The surface this antibody Fv covers is made of helices and neighbouring loops, where arginines and lysines mix with acidic side chains and a small hydrophobic patch. It belongs to the RRM domain of human peroxisome proliferator-activated receptor gamma coactivator 1-beta.

Target sequence: RVVYIQNLSSDMSSRELKRRFEVFGEIEECEVLTRNRRGEKYGFITYRCSEHAALSLTKGAALRKRNEPSFQLSY

Starting design: VH: QVQLQQSGPRLVRPSQTLSLTCAISGDSITNTKVVWSWIRQSPSRGLEWLGRTYYRSSWNNEYAVSVKSRITVNPDTSRNQFTLQLNSVTPEDTALYYCARLNSGPDAFMIDYWGQGTLVTVSS VL: QSALTQPASVSGSPGQSITISCTGTSSDVVLFAYVTWYQQHPDKAPKVLLYYGDERHSGVSSRFSGSKSGNTASLTISGLQAEDQADYHCSSDPGQSEEVFGGGTKLTVL

The two are predicted to dock like this:
């Protein structure tokens, strides 16, 4: 029920990521983090239900705004 | 303050090309946090998105399926403006045409500025 | 056909609350991730009221509020005033697809 998201834009915030991915279901925890070695941003989302996490893996790439890089989603 | 100023002819004959220009002040057409769009409005179809241009690593253009074979949207960085060309027009293309800025920044996703509108009539 | 359906008209008296619906015809859950509401007075361009379904744009009165439930987004206007008489449009821009607009709703303040 935890989904990892790679390749986030440098101005992505935890609040914004949560608001976007709430469309798939209730979120218990959402954080955006910076990788120390290159400044790259990634995040994770903990959904209440594993079915909602699975839906986010299937459809989450569609939440990319067209001026953003493509999300890379995984468990 | 951002302003979008439209210009172009208001009467176009069937089979000709509709051409409109949107001049931008208070922002740059190369702003990577926004998308530049053309939208039209008619009583029969309401608001209808036509196409967009935006800069992300390079220029990108995307068009509505309903007009994709006839439309071109071009940025002009030297004049800080973008244009709409719609070929082979018919009376069904009669509408009020708007250019618009879509704010696509980190905390927003909405059209925050519209041009003044240009009523284009397609008639013999 | 529009992917977003709105009632053609709604009316209310000054001081009342009214709600305008925006219903998707698709079961695609991402359609309502980016719902925006616009107000349009006669002979003027639309202006944004709410984005992300319930976030008020800068300067918009708290009398305007939004919600989403399932396949429907709603705009609620409380304390109706004469100047609220206008057309109201919902829209969605689901990332990789075309921007779509509802058919619009004419609000009459009686």
């Amino acid at each position: 029920r935890v989904v990892y998201i790679q390749n986030l834009s440098s101005d992505m915030s935890s609040r914004e990521l949560k608001r976007r991915f709430e469309v798939f279901g209730e979120i218990e925890e959402c954080e955006v983090l910076t990788r120390n070695r290159r400044g790259e941003k990634y995040g994770f989302i903990t959904y209440r239900c594993s079915e909602h996490a699975a839906l986010s893996l299937t459809k989450g790439a569609a939440l990319r705004k067209r001026n953003e890089p493509s999300f890379q989603l995984s468990y | 303050q951002v302003q979008l100023q439209q210009s172009g002819p208001r009467l176009v004959r069937p089979s000709q090309t509709l051409s409109l220009t949107c001049a931008i002040s208070g922002d740059s057409i190369t702003n990577t946090k926004v998308v530049w769009s053309w939208i039209r409005q008619s009583p029969s179809r309401g608001l209808e998105w036509l196409g967009r241009t935006y800069y992300r690593s390079s220029w990108n253009n995307e068009y509505a399926v309903s007009v994709k074979s006839r439309i071109t949207v071009n940025p002009d960085t030297s004049r800080n403006q973008f244009t709409l060309q719609l070929n082979s027009v018919t009376p069904e293309d009669t509408a009020l045409y708007y250019c618009a800025r879509l704010n696509s920044g980190p905390d927003a996703f909405m059209i925050d500025y519209w041009g003044q509108g240009t009523l284009v009539t397609v008639s013999s | 056909q529009s992917a977003l359906t709105q009632p053609a008209s709604v009316s209310g008296s000054p001081g009342q609350s009214i709600t305008i619906s925006c219903t998707g015809t698709s079961s695609d859950v991402v359609l309502f991730a980016y719902v925006t509401w616009y107000q349009q007075h006669p002979d003027k361009a639309p202006k944004v009221l709410l984005y992300y379904g319930d976030e008020r744009h800068s300067g918009v009165s708290s009398r305007f509020s939004g919600s989403k439930s399932g396949n429907t987004a709603s705009l609620t206007i409380s304390g109706l005033q004469a100047e609220d008489q206008a057309d109201y449009h919902c829209s969605s821009d689901p990332g990789q697809s075309e921007e779509v607009f509802g058919g619009g709703t004419k609000l009459t303040v009686l």

Every structure and binding outcome here is computed, with nothing measured experimentally. Numbering is sequential along each chain and follows no antibody scheme. Binder residues are marked heavy-chain or light-chain, and all others belong to the target. Each trial is compared with the baseline, the best design so far.

## Trial 1: Two tyrosines

What happens with heavy-chain Tyr54Asp in CDR-H2 and light-chain Tyr34Asp in CDR-L1?

Prediction: The variant comes out far behind, and the baseline stays. The heavy-chain tyrosine rests against target Arg66, while the light-chain one contacts Arg20, Leu63 and Lys65 and hydrogen-bonds to the Leu63 backbone. With both replaced, the binder cannot be placed reliably. Aspartate complements the nearby charges but probably cannot fill the space of an aromatic ring.

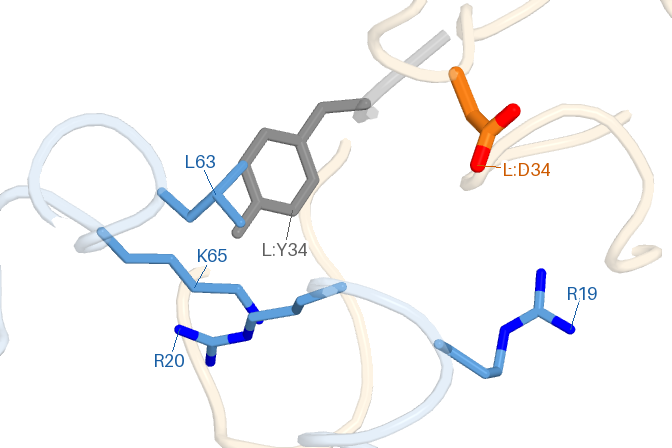
Light-chain Tyr34Asp is laid onto the baseline pose, with the old side chain gray, the new one orange, and target Arg19, Arg20, Leu63 and Lys65 blue. Here and below, any dashes link polar atoms that lie close in one sampled model; the description keeps to bonds found in a majority of the models.

## Trial 2: Charges in CDR-H3

How does heavy-chain Gly105Glu/Phe109Arg fare?

Prediction: It is far inferior by the score and is dropped. In the baseline, the glycine backbone hydrogen-bonds to target Lys65 and the phenylalanine lies against the same lysine. The variant's docking is uncertain, but glutamate may restrict the loop's shape, and arginine may repel Lys65.

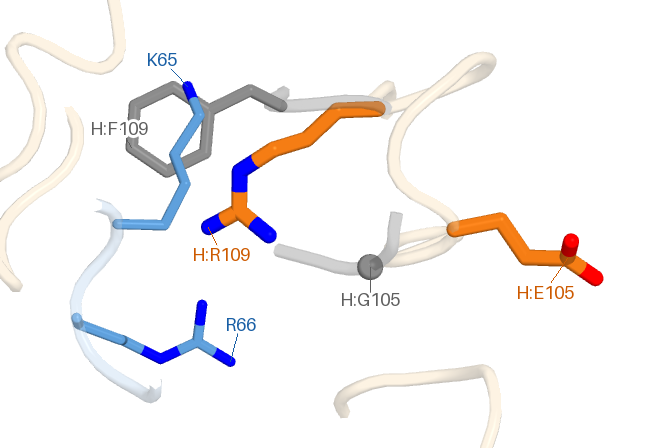
Heavy-chain Gly105Glu/Phe109Arg is shown with target Lys65 and Arg66.

## Trial 3: Both CDR3 loops

What follows from heavy-chain Phe109His with light-chain Asp93Lys?

Prediction: The pair is predicted to bind far worse and is not kept. The phenylalanine contacts target Lys65, and the aspartate forms a salt bridge with Arg66. No dependable pose emerges after the change. Placing a positive charge beside Arg66 is the likelier problem, though neither substitution is tested alone.

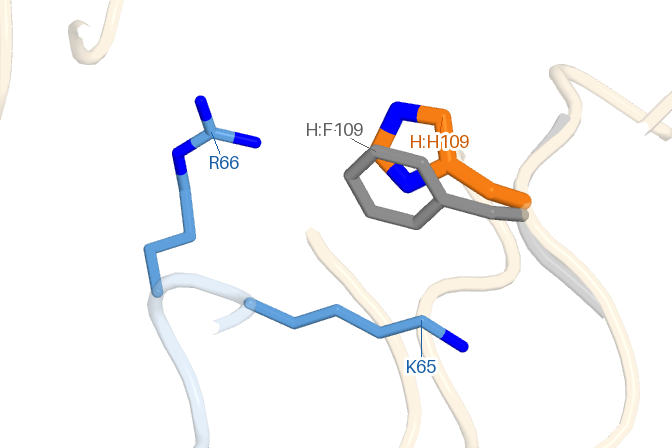
Heavy-chain Phe109His is overlaid on the baseline pose beside target Lys65 and Arg66.

## Trial 4: CDR-L1 and CDR-L3

Where does light-chain Tyr34Ile/Gly95Gln land?

Prediction: It lands far behind the baseline, which stands. Isoleucine lacks the ring and hydroxyl that the tyrosine presents to target Arg20, Leu63 and Lys65. Glutamine adds bulk where the glycine backbone hydrogen-bonds to Arg66. Either could matter, and the modelled complex is too uncertain to separate them.

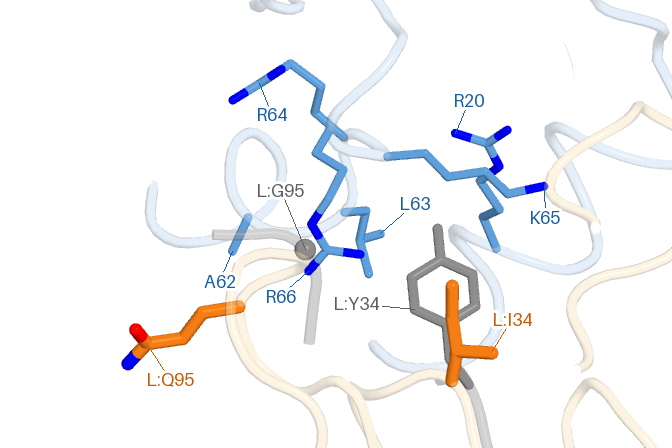
Light-chain Tyr34Ile/Gly95Gln is overlaid on the baseline pose near target Arg20, Leu63, Lys65 and Arg66.

## Trial 5: A serine and a proline

What do heavy-chain Ser104Glu in CDR-H3 and light-chain Pro94Val in CDR-L3 do?

Prediction: This design comes out ahead and becomes the baseline. The serine's hydrogen bonds to target Asn67 give way to a glutamate that lies along Arg66, forms a salt bridge with it and hydrogen-bonds to its backbone. The valine, like the proline, only grazes Ala62, and light-chain Ser97 loses its backbone bond to Arg66. The new charge pair plausibly explains the gain, although the valine may contribute.

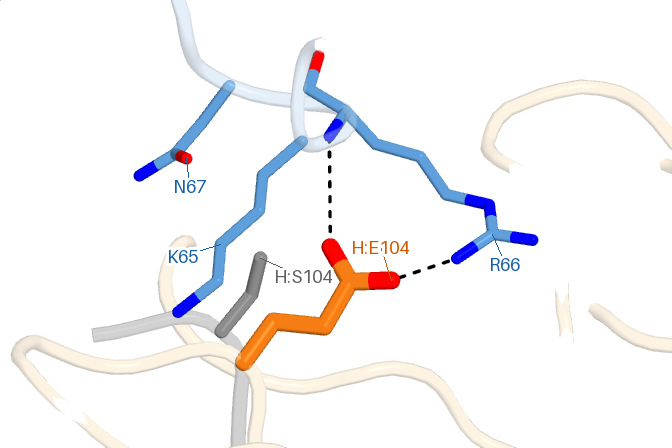
Heavy-chain Ser104Glu appears with target Lys65, Arg66 and Asn67.

## Trial 6: Nonpolar side chains

Does light-chain Val29Ile/Gly95Pro change the picture?

Prediction: It is about level by the score, so the baseline holds. Isoleucine touches target Val23 and Phe24 as valine does. Proline retains the backbone bond to Arg66 and adds contact with Arg64 and Lys65. Losses elsewhere may offset this, including the salt bridges from heavy-chain Glu62 to Arg66 and from light-chain Asp28 to Lys59.

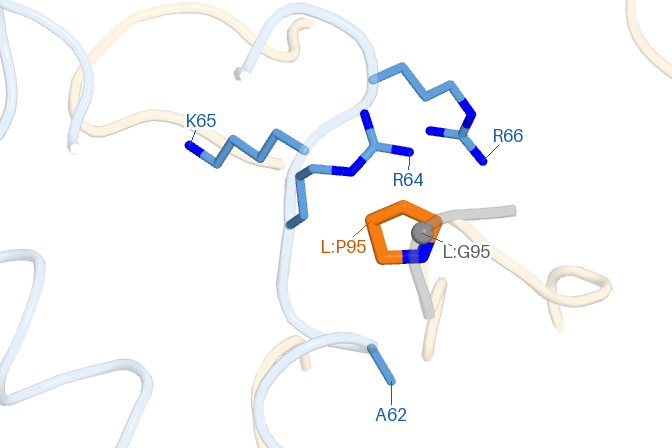
Light-chain Gly95Pro is drawn with target Ala62, Arg64, Lys65 and Arg66.

## Trial 7: Both CDR1 loops

How does the design respond to heavy-chain Thr32Val with light-chain Ala33Arg?

Prediction: It is predicted to bind far worse, and both are discarded. The threonine only brushes target Asn67, whereas the alanine sits against Val23. The variant finds no convincing placement. A long, charged arginine may fit poorly where a methyl group meets a hydrophobic side chain.

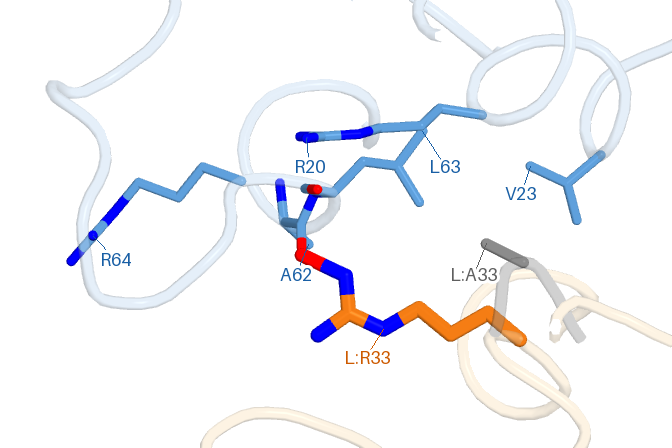
Light-chain Ala33Arg is shown near target Arg20, Val23 and Leu63.

## Trial 8: Neighbours in CDR-H3

What is the effect of heavy-chain Glu104Lys/Gly105Val?

Prediction: The result is far inferior by the score, leaving the baseline unchanged. Lysine reverses the charge that pairs with target Arg66, and valine puts a branched side chain where the glycine backbone bonds to Lys65. Repulsion and loop strain are reasonable guesses, but there is no trustworthy pose to check them against.

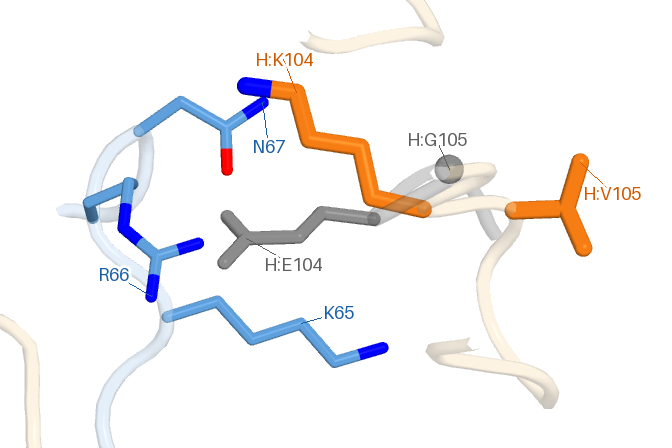
Heavy-chain Glu104Lys/Gly105Val appears beside target Lys65, Arg66 and Asn67.

## Trial 9: Tryptophan and lysine

How does heavy-chain Gly105Trp/Asp107Lys compare?

Prediction: It comes out behind and is set aside. Tryptophan hydrogen-bonds to target Asp11 and contacts Asn67 and Glu68, but the glycine's bond to Lys65 goes. Lysine trades the aspartate's unfavourable proximity to Glu16 for a like-charge encounter with Arg15, and loses a backbone bond to Glu16. Heavy-chain Pro106 gains a bond to Lys65, yet it and heavy-chain Lys33 both release Asp11. The new contacts apparently do not repay the old.

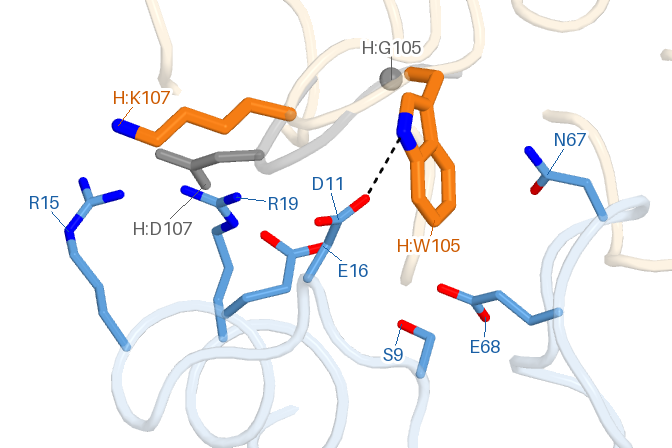
Heavy-chain Gly105Trp/Asp107Lys is drawn with target Asp11, Arg15, Glu16, Asn67 and Glu68.

## Trial 10: Histidine and glutamine

What comes of heavy-chain Tyr54His/Glu104Gln?

Prediction: Binding is predicted to be far worse, so neither is retained. Both original side chains lie against target Arg66, and the variant has no reliable docking. Glutamine keeps glutamate's length without its charge, and histidine offers a smaller ring, so together they probably loosen the hold on that arginine.

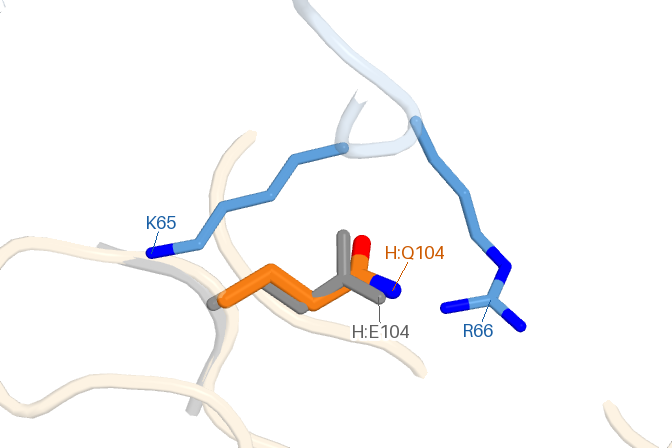
Heavy-chain Glu104Gln is laid onto the baseline pose beside target Lys65 and Arg66.

## Trial 11: Serine and aspartate

Where does heavy-chain Arg52Ser/Glu104Asp stand?

Prediction: It is inferior by the score, and the baseline remains. Serine removes a CDR-H2 positive charge near target Arg66, but also gives up the packing there. Aspartate keeps the salt bridge to Arg66 without glutamate's packing or backbone bond. Heavy-chain Val35 gains contact with Arg66, while light-chain Gly95 loses its bond to it. Suitable charge alone seems insufficient.

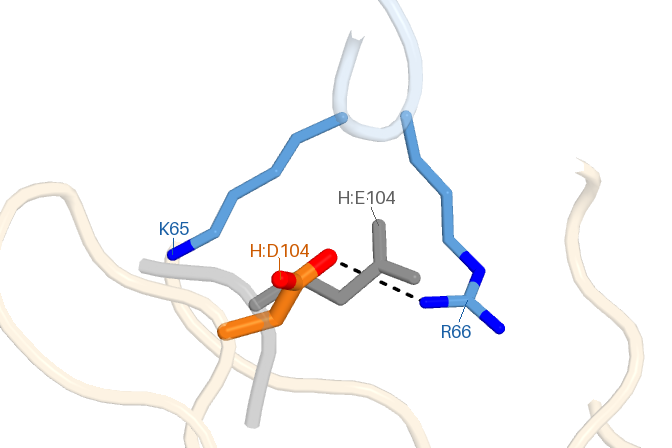
Heavy-chain Glu104Asp is shown with target Lys65 and Arg66.

## Trial 12: Longer side chains

What about heavy-chain Thr32Gln with light-chain Asp93Glu?

Prediction: The variant roughly ties with the baseline and is not adopted. Glutamine stays at the fringe of target Asn67, and glutamate preserves the salt bridge to Arg66. Again heavy-chain Val35 gains contact with Arg66 as light-chain Gly95 loses its bond. This light-chain site appears to accept either acid.

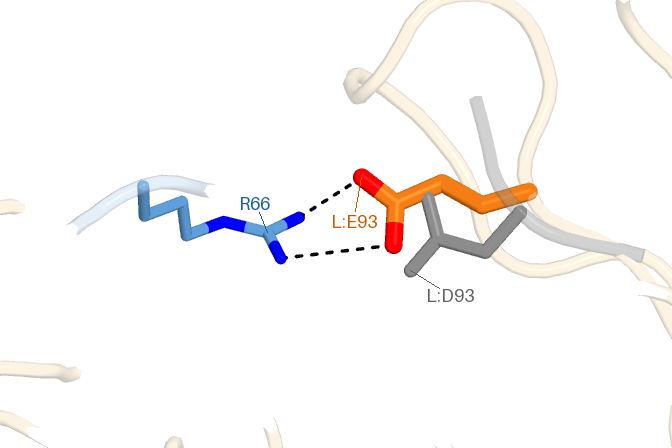
Light-chain Asp93Glu appears with target Arg66.

## Trial 13: Light-chain charges

How does light-chain Tyr34Asp/Glu55Arg perform?

Prediction: It is predicted to bind worse and is dropped. Aspartate hardly reaches target Arg19 and forfeits the tyrosine's contacts with Arg20, Leu63 and Lys65. In CDR-L2, arginine turns salt bridges with Arg15 and Arg19 into like-charge pairings. Heavy-chain contacts with Asp11 also vanish, and new light-chain contacts with Arg19 and Leu63 seem unable to compensate.

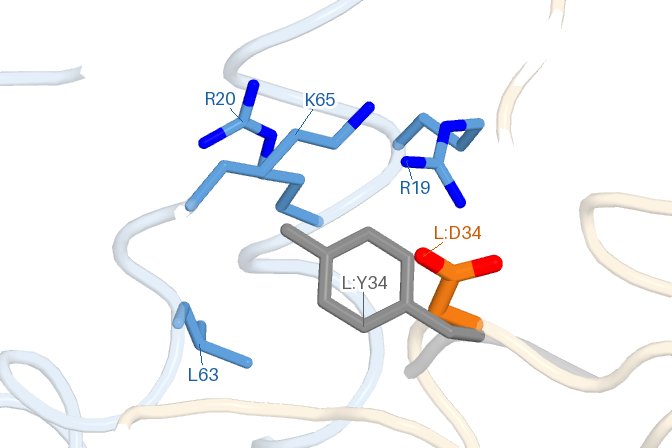
Light-chain Tyr34Asp is drawn with target Arg19, Arg20, Leu63 and Lys65.

## Trial 14: One methylene shorter

What happens with heavy-chain Glu104Asp and light-chain Gln96Asn?

Prediction: The pair falls behind, and the baseline is kept. This time aspartate only skims target Lys65, Arg66 and Asn67, with no salt bridge. Asparagine, like glutamine, makes marginal contact with Arg64, and light-chain Asp28 loses its bridge to Lys59. Together with trial 11, this suggests that glutamate's extra reach matters.

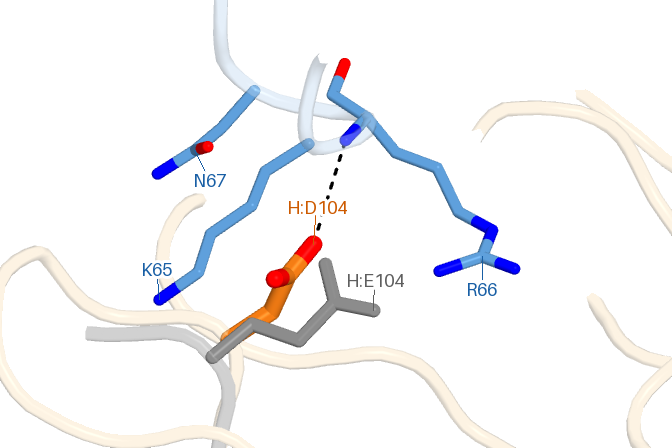
Heavy-chain Glu104Asp is shown near target Lys65, Arg66 and Asn67.

## Trial 15: Histidine and alanine

How does heavy-chain Phe109His fare alongside light-chain Gly95Ala?

Prediction: The combination is superior by the score and becomes the baseline. Histidine maintains the contact with target Lys65, while alanine loses the glycine's bond to Arg66 and only brushes it and Arg64. Heavy-chain Glu62 loses its bridge to Arg66, and light-chain Asp54 approaches the like-charged Glu22. These contacts do not explain the gain. The result does strengthen the suspicion that light-chain Asp93Lys causes the setback in trial 3.

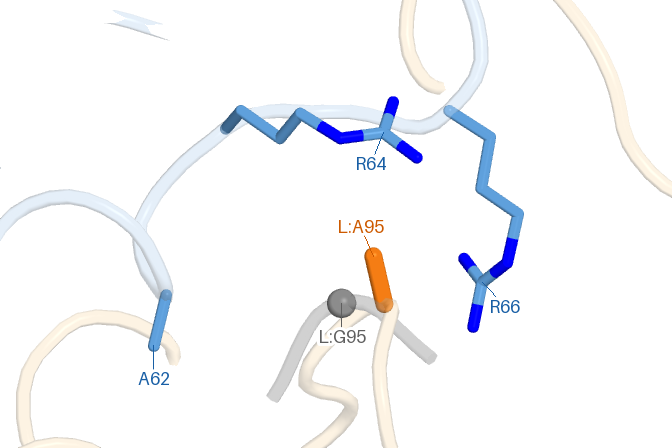
Light-chain Gly95Ala appears with target Ala62, Arg64 and Arg66.

## Trial 16: CDR-H2 and CDR-L1

What follows from heavy-chain Arg56Gln with light-chain Val29Ile?

Prediction: The design is predicted to bind better, and both are carried forward. Glutamine keeps the arginine's contacts with target Arg66 and Asn67, while isoleucine touches Val23 but no longer Phe24. Heavy-chain Glu104 and heavy-chain Asp107 gain backbone bonds to Asn67 and Glu16, respectively. Removing a positive charge near Arg66 may help, though its share is not isolated.

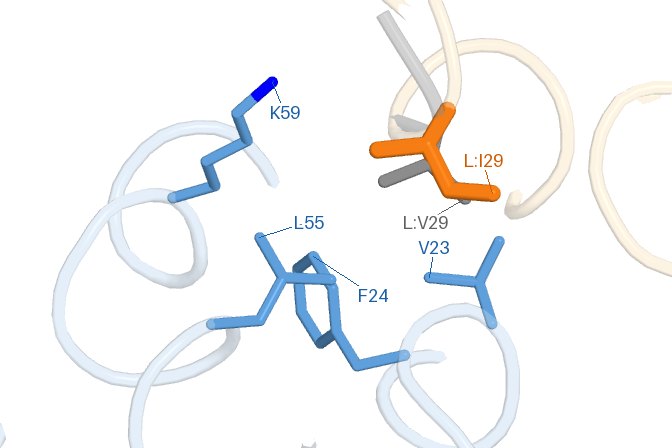
Light-chain Val29Ile is drawn with target Val23, Phe24, Leu55 and Lys59.

## What the target asks of a binder

The best design overall comes from trial 16 and carries heavy-chain Arg56Gln/Ser104Glu/Phe109His and light-chain Val29Ile/Pro94Val/Gly95Ala. It comes out far ahead of the start in the prediction, with moderate confidence in its modelled interface.

Final design: VH: QVQLQQSGPRLVRPSQTLSLTCAISGDSITNTKVVWSWIRQSPSRGLEWLGRTYYQSSWNNEYAVSVKSRITVNPDTSRNQFTLQLNSVTPEDTALYYCARLNEGPDAHMIDYWGQGTLVTVSS VL: QSALTQPASVSGSPGQSITISCTGTSSDIVLFAYVTWYQQHPDKAPKVLLYYGDERHSGVSSRFSGSKSGNTASLTISGLQAEDQADYHCSSDVAQSEEVFGGGTKLTVL

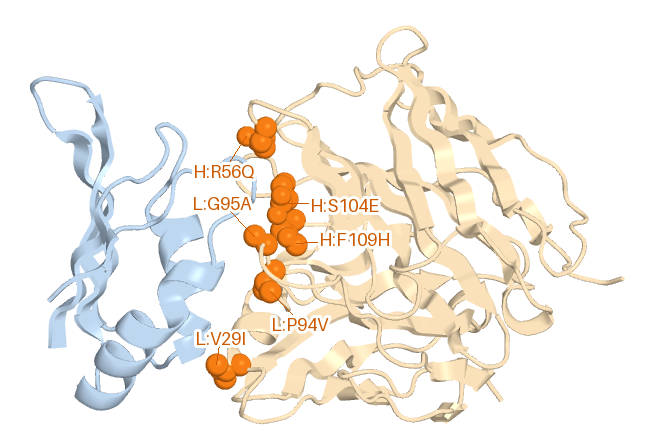
The whole final complex shows the target in pale blue, the binder in pale orange and the side chains that differ from the start as orange spheres.

The predictions favor surrounding target Arg66 with acids and packing surfaces: glutamate at heavy-chain 104, either acid at light-chain 93, and the ring of heavy-chain Tyr54. Beside Lys65, they favor keeping heavy-chain Gly105 and its backbone hydrogen bond.

Along the helices, the favored design sets light-chain Tyr34 against Arg20 and Leu63, and acids at light-chain 54 and 55 against the Arg15 and Arg19 patch. Aliphatic side chains at light-chain 29, 30 and 33 cover Val23, Phe24 and Leu63.

Because substitutions come in pairs, these single-position preferences remain inferences. The predictions argue against reversing the acids that face target arginines, shortening or neutralising heavy-chain Glu104, replacing the two tested tyrosines with smaller residues, and putting bulky side chains at heavy-chain 105 or light-chain 33.